User: The target is a winged helix family transcriptional regulator from Actinomycetes, possibly a single domain of it.

Target sequence: MDAVRHEVGVRDTRVDPTPTEFRLLATLMAASGGILRRRELVRAAWPEGARVHDNTLDQYLTRLRRKLREAGSDRTISTARGVGHRLT

Starting nanobody, numbered sequentially along the chain: QVQLVESGGGLVQAGGSLRLSCAASGFTSRIDAMYWYRQAPGKEREWVAAIDTEGGITEYADSVKGRFTISRDNAKNTVYLQMNSLKPEDTAVYYCYVESIRQYWGQGTQVTVSA

Modelled complex:
Amino acid sequence: MDAVRHEVGVRDTRVDPTPTEFRLLATLMAASGGILRRRELVRAAWPEGARVHDNTLDQYLTRLRRKLREAGSDRTISTARGVGHRLT
Amino acid sequence: QVQLVESGGGLVQAGGSLRLSCAASGFTSRIDAMYWYRQAPGKEREWVAAIDTEGGITEYADSVKGRFTISRDNAKNTVYLQMNSLKPEDTAVYYCYVESIRQYWGQGTQVTVSA
């Protein structure tokens, strides 16, 4: 995913997304600003069958937001309460 | 060469304990989570537990919660599964799993719990 690598600057290890974070960001980028529900994000980024509590997803999104800021991206992950998340 | 090597399986009586290990080596990229799955004869492979390497977040299947504990040695890319209060229903081949650029499975370690 060249676009994801460009967005977070994979050469800086503190900014580099982890594999799960990479898949989350790639999924959000593929939605082109569309809202993705929590279930859709979990299905795209976590292995089949694995339990992912809401707190776990939220922690990953928080880490991604930080990495986007540190990479100098003008984009962020916004939350539509009760609906889902999107890259804006 | 990427390897996931499980160890620690064996035969144990019901109520007993075993500790499984999974050592990951040869990865050139960061591993952010490691997973345990198991497969009993004639059954589909099922997820058992996960640990997030960065935050230490752990998750468990309902069938093992309170009895199994996943932990990690951050310095060694090694995870452990402490299995207590084992039941015959826990009999299975246990697999370590990592998803990074690709999906990596270990060869499995047999756990057999006798009545």

Reply: All structures and binding outcomes here come from a computer model, and none is measured.

User: What does the nanobody mutation E99H do in the first round?

Reply: E99, in CDR3, lies against target R23 and forms a salt bridge with it. With histidine, predicted binding is stronger, and this becomes the baseline. H99 still rests on R23, and the backbones of binder H99 and S100 now hydrogen bond to it. The gain may come from how the loop settles around the arginine, despite the lost charge pair.

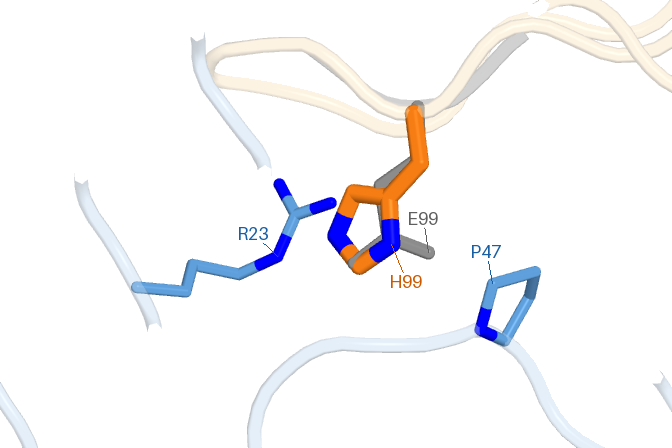
E99H near target R23 and P47, with the old side chain gray, the new one orange and target residues blue. Each close-up shows one of several predicted models, with close polar atoms joined by dashes; the text counts only contacts that most of the models share.

User: What about R30N in CDR1?

Reply: R30 leans on target T18, close to the like charge of target K67. Predicted binding is essentially unchanged, so the baseline stays. N30 only grazes target T13 and P19, and binder E59 loses its hydrogen bond to target T56. Relief from repulsion may offset the lost contacts.

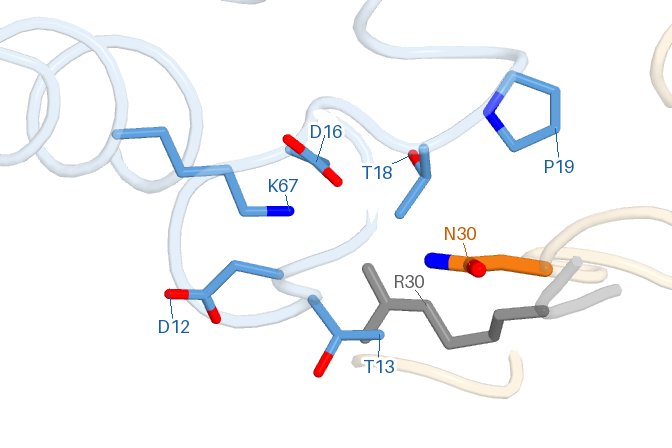
R30N with target T13, T18, P19 and K67.

User: How do D32Q, I57N and E59L fare together?

Reply: D32 in CDR1 hydrogen bonds to target T18 and T20 and touches P19. In CDR2, I57 contacts target Q59, while E59 hydrogen bonds to target H53 and T56. The combination is predicted to be highly deleterious and is dropped. The model finds no reliable binding arrangement, and the blame cannot be assigned to any one mutation.

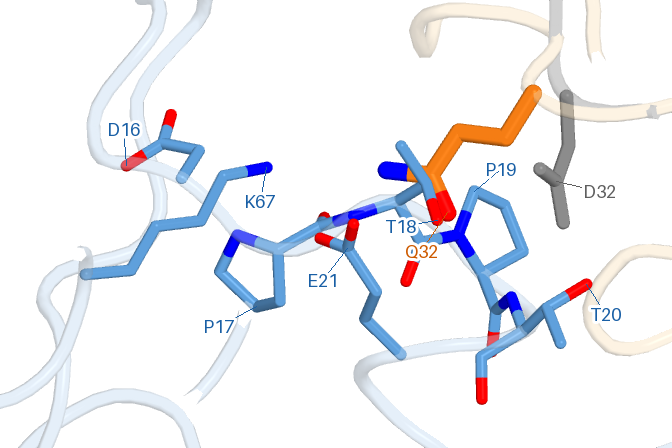
D32Q overlaid on the baseline pose, near target T18, P19 and T20.

User: And I57T alone?

Reply: I57 sits against Q59 on a target helix. Predicted binding is much weaker with threonine, and the baseline is kept. The complex cannot be modelled with confidence. Threonine branches like isoleucine but is smaller and more polar, so it probably covers this surface poorly.

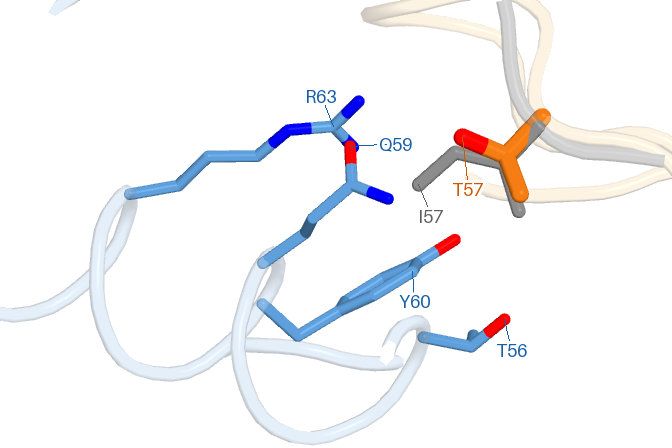
I57T overlaid on the baseline pose, beside target T56, Q59, Y60 and R63.

User: What happens with A33N?

Reply: A33, in CDR1, has no consistent contact with the target. The mutation is predicted to be beneficial and joins the baseline. N33 hydrogen bonds to target T20 and Y60, although binder D32 gives up its bond to target T18. The amide seems to reach hydroxyl groups that alanine's methyl cannot engage.

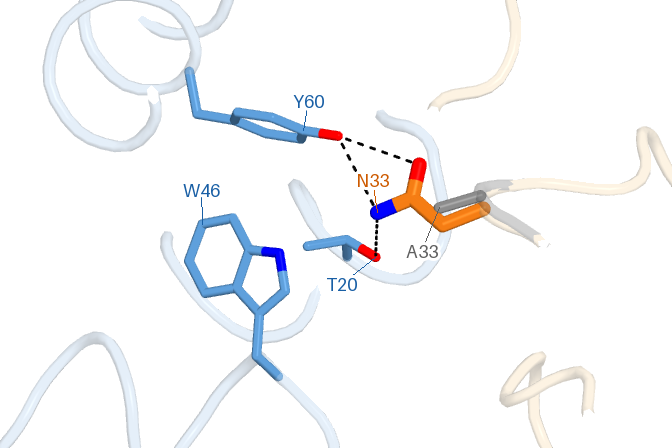
A33N with target T20, W46 and Y60.

User: How does I57N do by itself?

Reply: In this baseline, I57 nestles against target T56, Q59 and Y60. The asparagine variant is far inferior by the score and is set aside. No dependable pose emerges. Asparagine is close to isoleucine in size, which suggests that nonpolar character matters here.

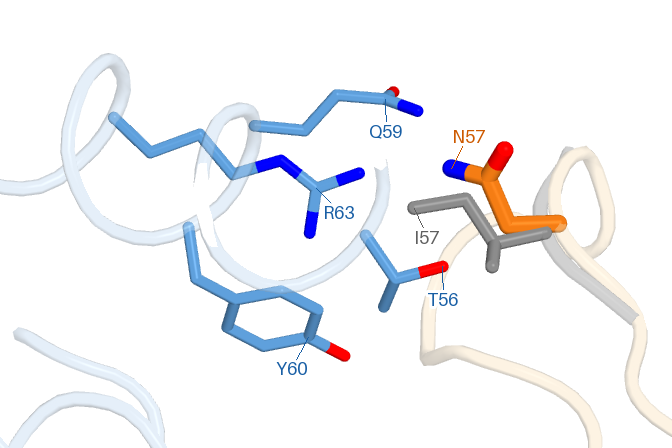
I57N overlaid on the baseline pose, near target T56, Q59 and Y60.

User: And I57Q?

Reply: The same isoleucine contacts with target T56, Q59 and Y60 are at stake. Predicted binding is greatly reduced, so I57 stays. Binder Q57 does hydrogen bond to target T56, but that apparently cannot replace a hydrophobic side chain lying across the helix.

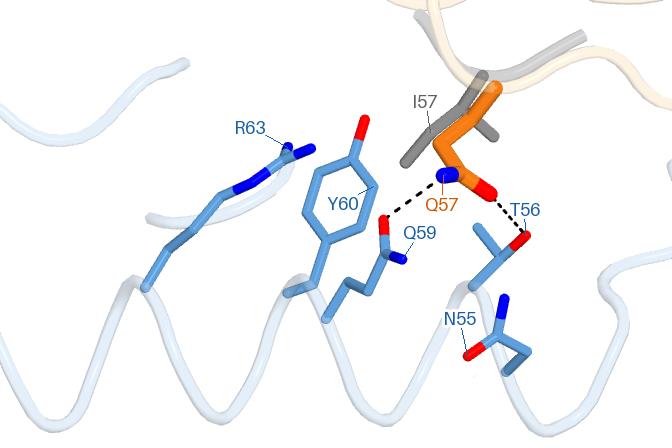
I57Q with target T56, Q59, Y60 and R63.

User: What does D32V do?

Reply: D32 touches target P19 and hydrogen bonds to both the backbone and side chain of target T20. Valine is predicted to weaken binding severely and is not kept. The nanobody adopts a different pose, with V32 making no lasting target contact. Aspartate suits the exposed backbone NH groups at the start of a helix, and losing that pairing probably removes an anchor.

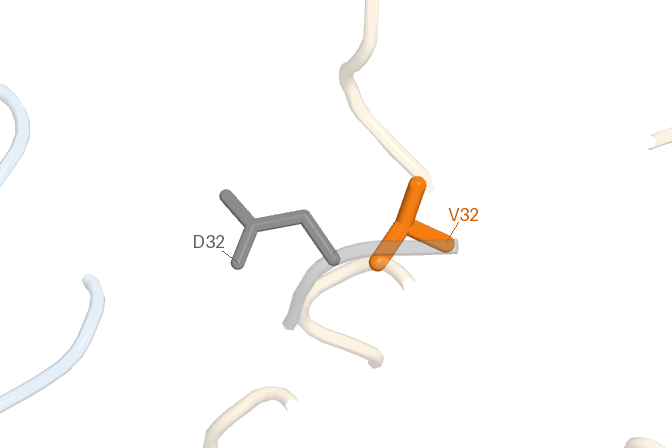
D32V with the old binder overlaid on the new pose and no target residue close enough to draw.

User: What comes of combining S29G, Y97F and S100E?

Reply: S29 in CDR1 has no regular target partner. In CDR3, Y97 rests on target P47, and the S100 backbone hydrogen bonds to target R23. Predicted binding is improved, and all three enter the baseline. G29 brushes target R11, F97 and E100 keep their predecessors' contacts, and binder R30 is no longer close to target K67. Reduced repulsion or extra negative charge near R23 might help, but no mutation can be credited individually.

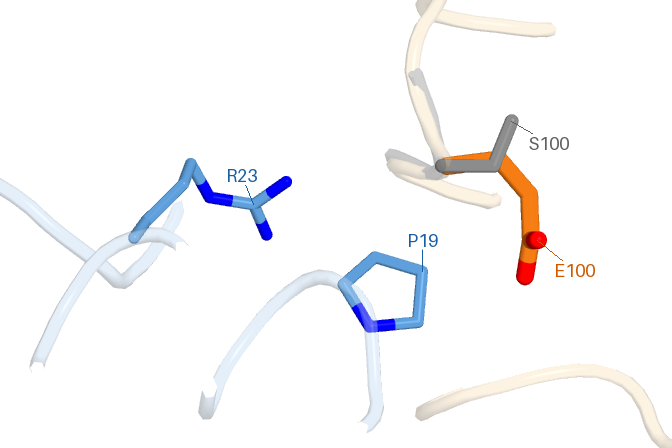
S100E with target P19 and R23.

User: What is the effect of H99D?

Reply: H99 lies against target R23 and hydrogen bonds to it through the backbone. The mutation is predicted to be neutral, so histidine remains. D99 keeps the backbone bond and trades the side-chain packing for a salt bridge, apparently an even exchange.

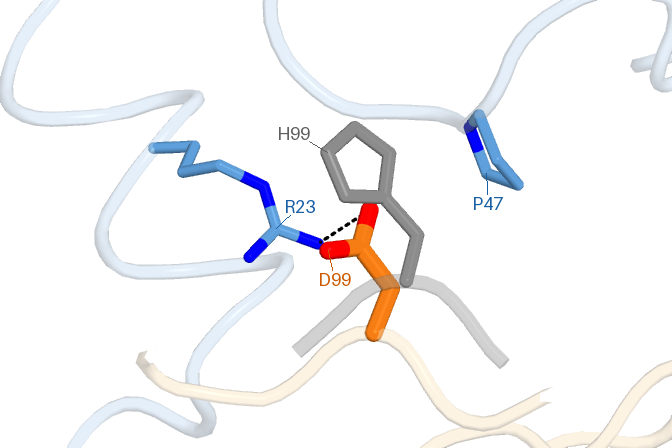
H99D with target R23 and P47.

User: How does D32V behave on the current baseline?

Reply: D32 still touches target P19 and hydrogen bonds to T20. Once again predicted binding is much weaker, and the mutation is discarded. The pose changes and V32 has no stable partner, so the added mutations do not seem to make the aspartate dispensable.

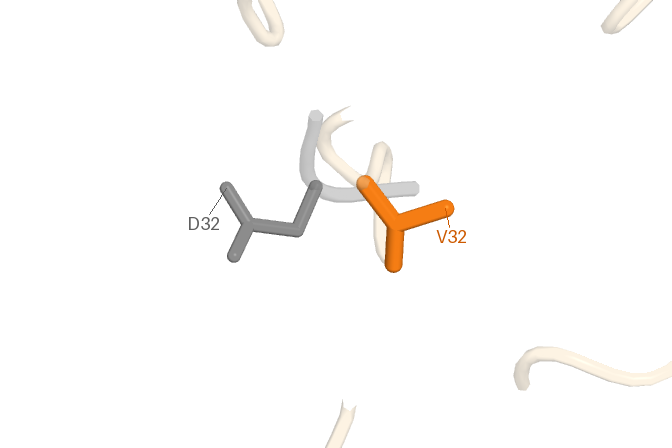
D32V with the old binder superimposed on the new pose and no target residue within drawing range.

User: And D32M?

Reply: This replaces the same contacts with target P19 and T20. By the score, the variant is far inferior, and D32 is retained. The nanobody again sits differently, with no persistent contact from M32. Methionine is longer and more flexible than valine, but it likewise seems unable to stand in for the carboxylate's hydrogen bonds.

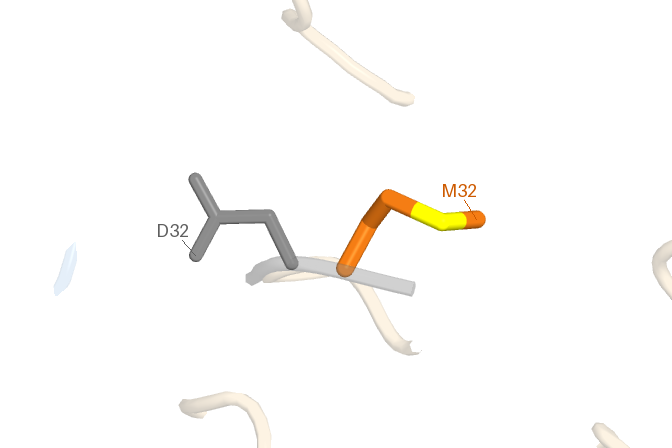
D32M with the old binder overlaid on the new pose and no target residue near enough to show.

User: What about E59R?

Reply: Binder E59 lies against target H53 and hydrogen bonds to its backbone and side chain, as well as to target T56. The charge reversal is predicted to be strongly deleterious and is not adopted. Yet R59 still touches H53 and hydrogen bonds to target H53, N55 and T56, while binder Y35 gains contact with target A50. These contacts do not explain the loss, though positive charge may be unwelcome on an arginine-rich surface.

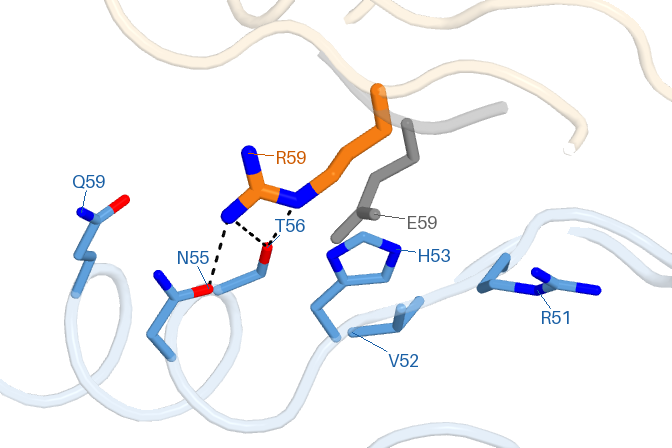
E59R with target R51, H53, N55 and T56.

User: What does F97P do?

Reply: The F97 ring rests on target P47. Predicted binding is sharply reduced, so phenylalanine stays. P97 makes no sustained target contact, and binder H99 now touches P47 while losing its backbone bond to target R23. Proline removes the aromatic surface and probably also distorts the strand leading into CDR3.

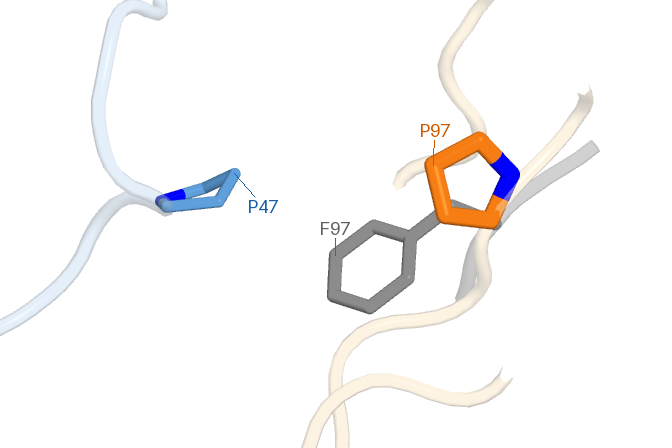
F97P with target P47.

User: How do H99F, E100S and Q103H do as a set?

Reply: In CDR3, H99 and E100 both hydrogen bond to target R23 through their backbones, and H99 also lies against it. Q103 has no consistent target contact. Together the mutations are predicted to weaken binding greatly, and none is carried forward. The model cannot place the nanobody reliably. Serine at 100 was tolerated in earlier baselines, which casts some suspicion on the other two, but the cause is not isolated.

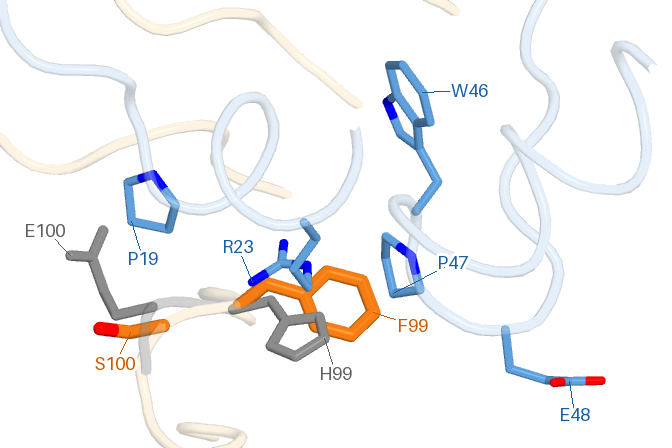
H99F and E100S overlaid on the baseline pose, near target P19, R23, W46 and P47.

User: And H99Q alone?

Reply: H99 offers target R23 both a side-chain surface and a backbone hydrogen bond. With glutamine, predicted binding is about the same, and the baseline holds. Q99 stays against R23 without the backbone bond, so that bond appears not to be essential. This also leaves the reason for histidine's earlier advantage over glutamate uncertain.

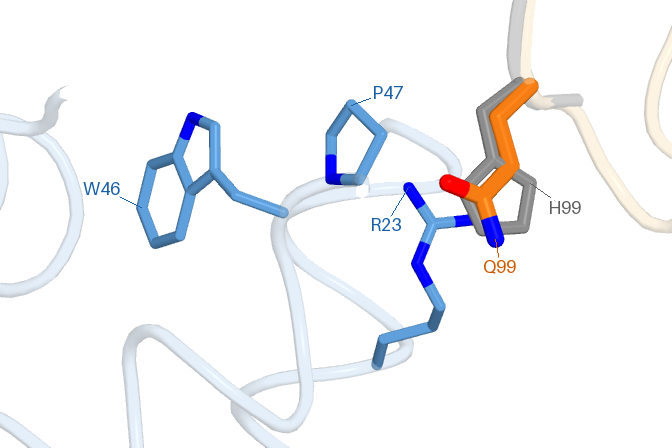
H99Q with target R23, W46 and P47.

User: What happens with E54R?

Reply: E54, in CDR2, makes only glancing contact with target T13. Predicted binding is far weaker, and the mutation is left out. The nanobody takes another pose, in which R54 has no regular partner. So light a contact hardly explains the loss, and the reversed charge or added bulk may be responsible.

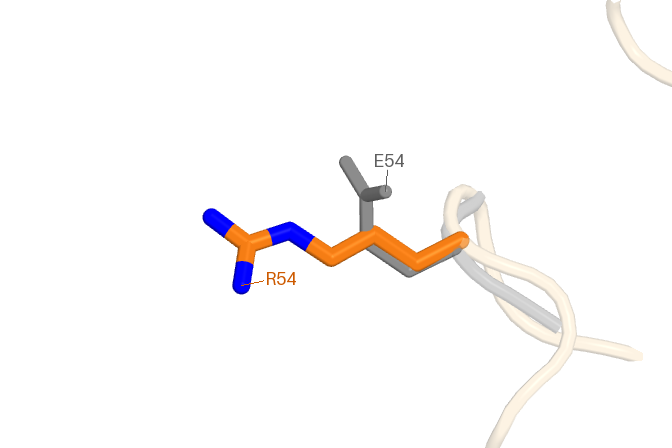
E54R with the old binder overlaid on the new pose and no target residue close enough to appear.

User: What about G29N, D52K and H99D together?

Reply: G29 skims target R11, D52 in CDR2 forms a salt bridge with target R63, and H99 contacts target R23. This variant is much inferior by the score, so the baseline stands. No trustworthy pose is found. H99D alone was predicted to be neutral, and D52K is the likeliest culprit because it would set a positive charge against R63. G29N is not tested separately and may contribute.

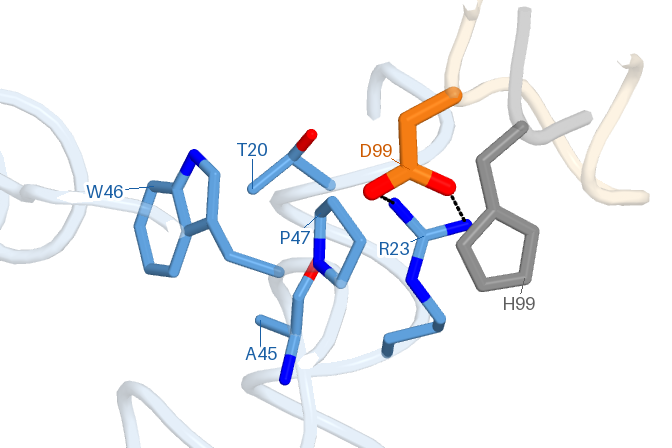
H99D with target T20, R23, W46 and P47.

User: Which design is best overall?

Reply: It is the baseline carrying S29G, A33N, Y97F, E99H and S100E. Its predicted binding is much stronger than the starting nanobody's, and its interface is modelled with confidence.

Final sequence: QVQLVESGGGLVQAGGSLRLSCAASGFTGRIDNMYWYRQAPGKEREWVAAIDTEGGITEYADSVKGRFTISRDNAKNTVYLQMNSLKPEDTAVYYCFVHEIRQYWGQGTQVTVSA

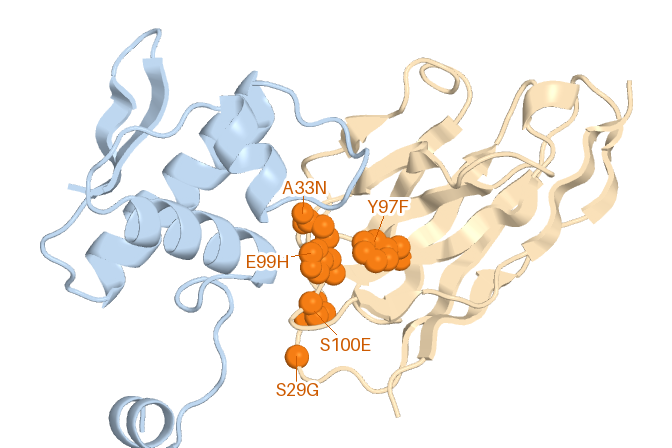
The final complex, with the target pale blue, the binder pale orange and side chains that differ from the start as orange spheres.

User: What does this target want from a binder?

Reply: The predictions favor hydrogen-bonding side chains in CDR1, with aspartate at 32 for target T20 and asparagine at 33 for target Y60. In CDR2, they favor isoleucine at 57 across target T56, Q59 and Y60, with acidic residues around it: D52 paired with target R63, E59 bonded to target H53 and T56, and E54 at the edge.

An aromatic ring at 97 suits target P47. Binder positions 99 and 100 engage target R23, and 99 accepts histidine, aspartate or glutamine about equally.

Other modelled contacts are never tested by mutation. Binder Y35 lies against target W46 and P47, and in the framework Y37 bonds to the target E48 backbone, W47 covers target G49, A50 and R51, and D62 pairs with R51.

The predictions disfavor nonpolar replacements at 32, polar ones at 57, proline at 97, and arginine at 54 or 59, with lysine at 52 also suspect. New hydrogen bonds alone do not ensure better predicted binding when they come at the cost of hydrophobic contact or a well-placed negative charge.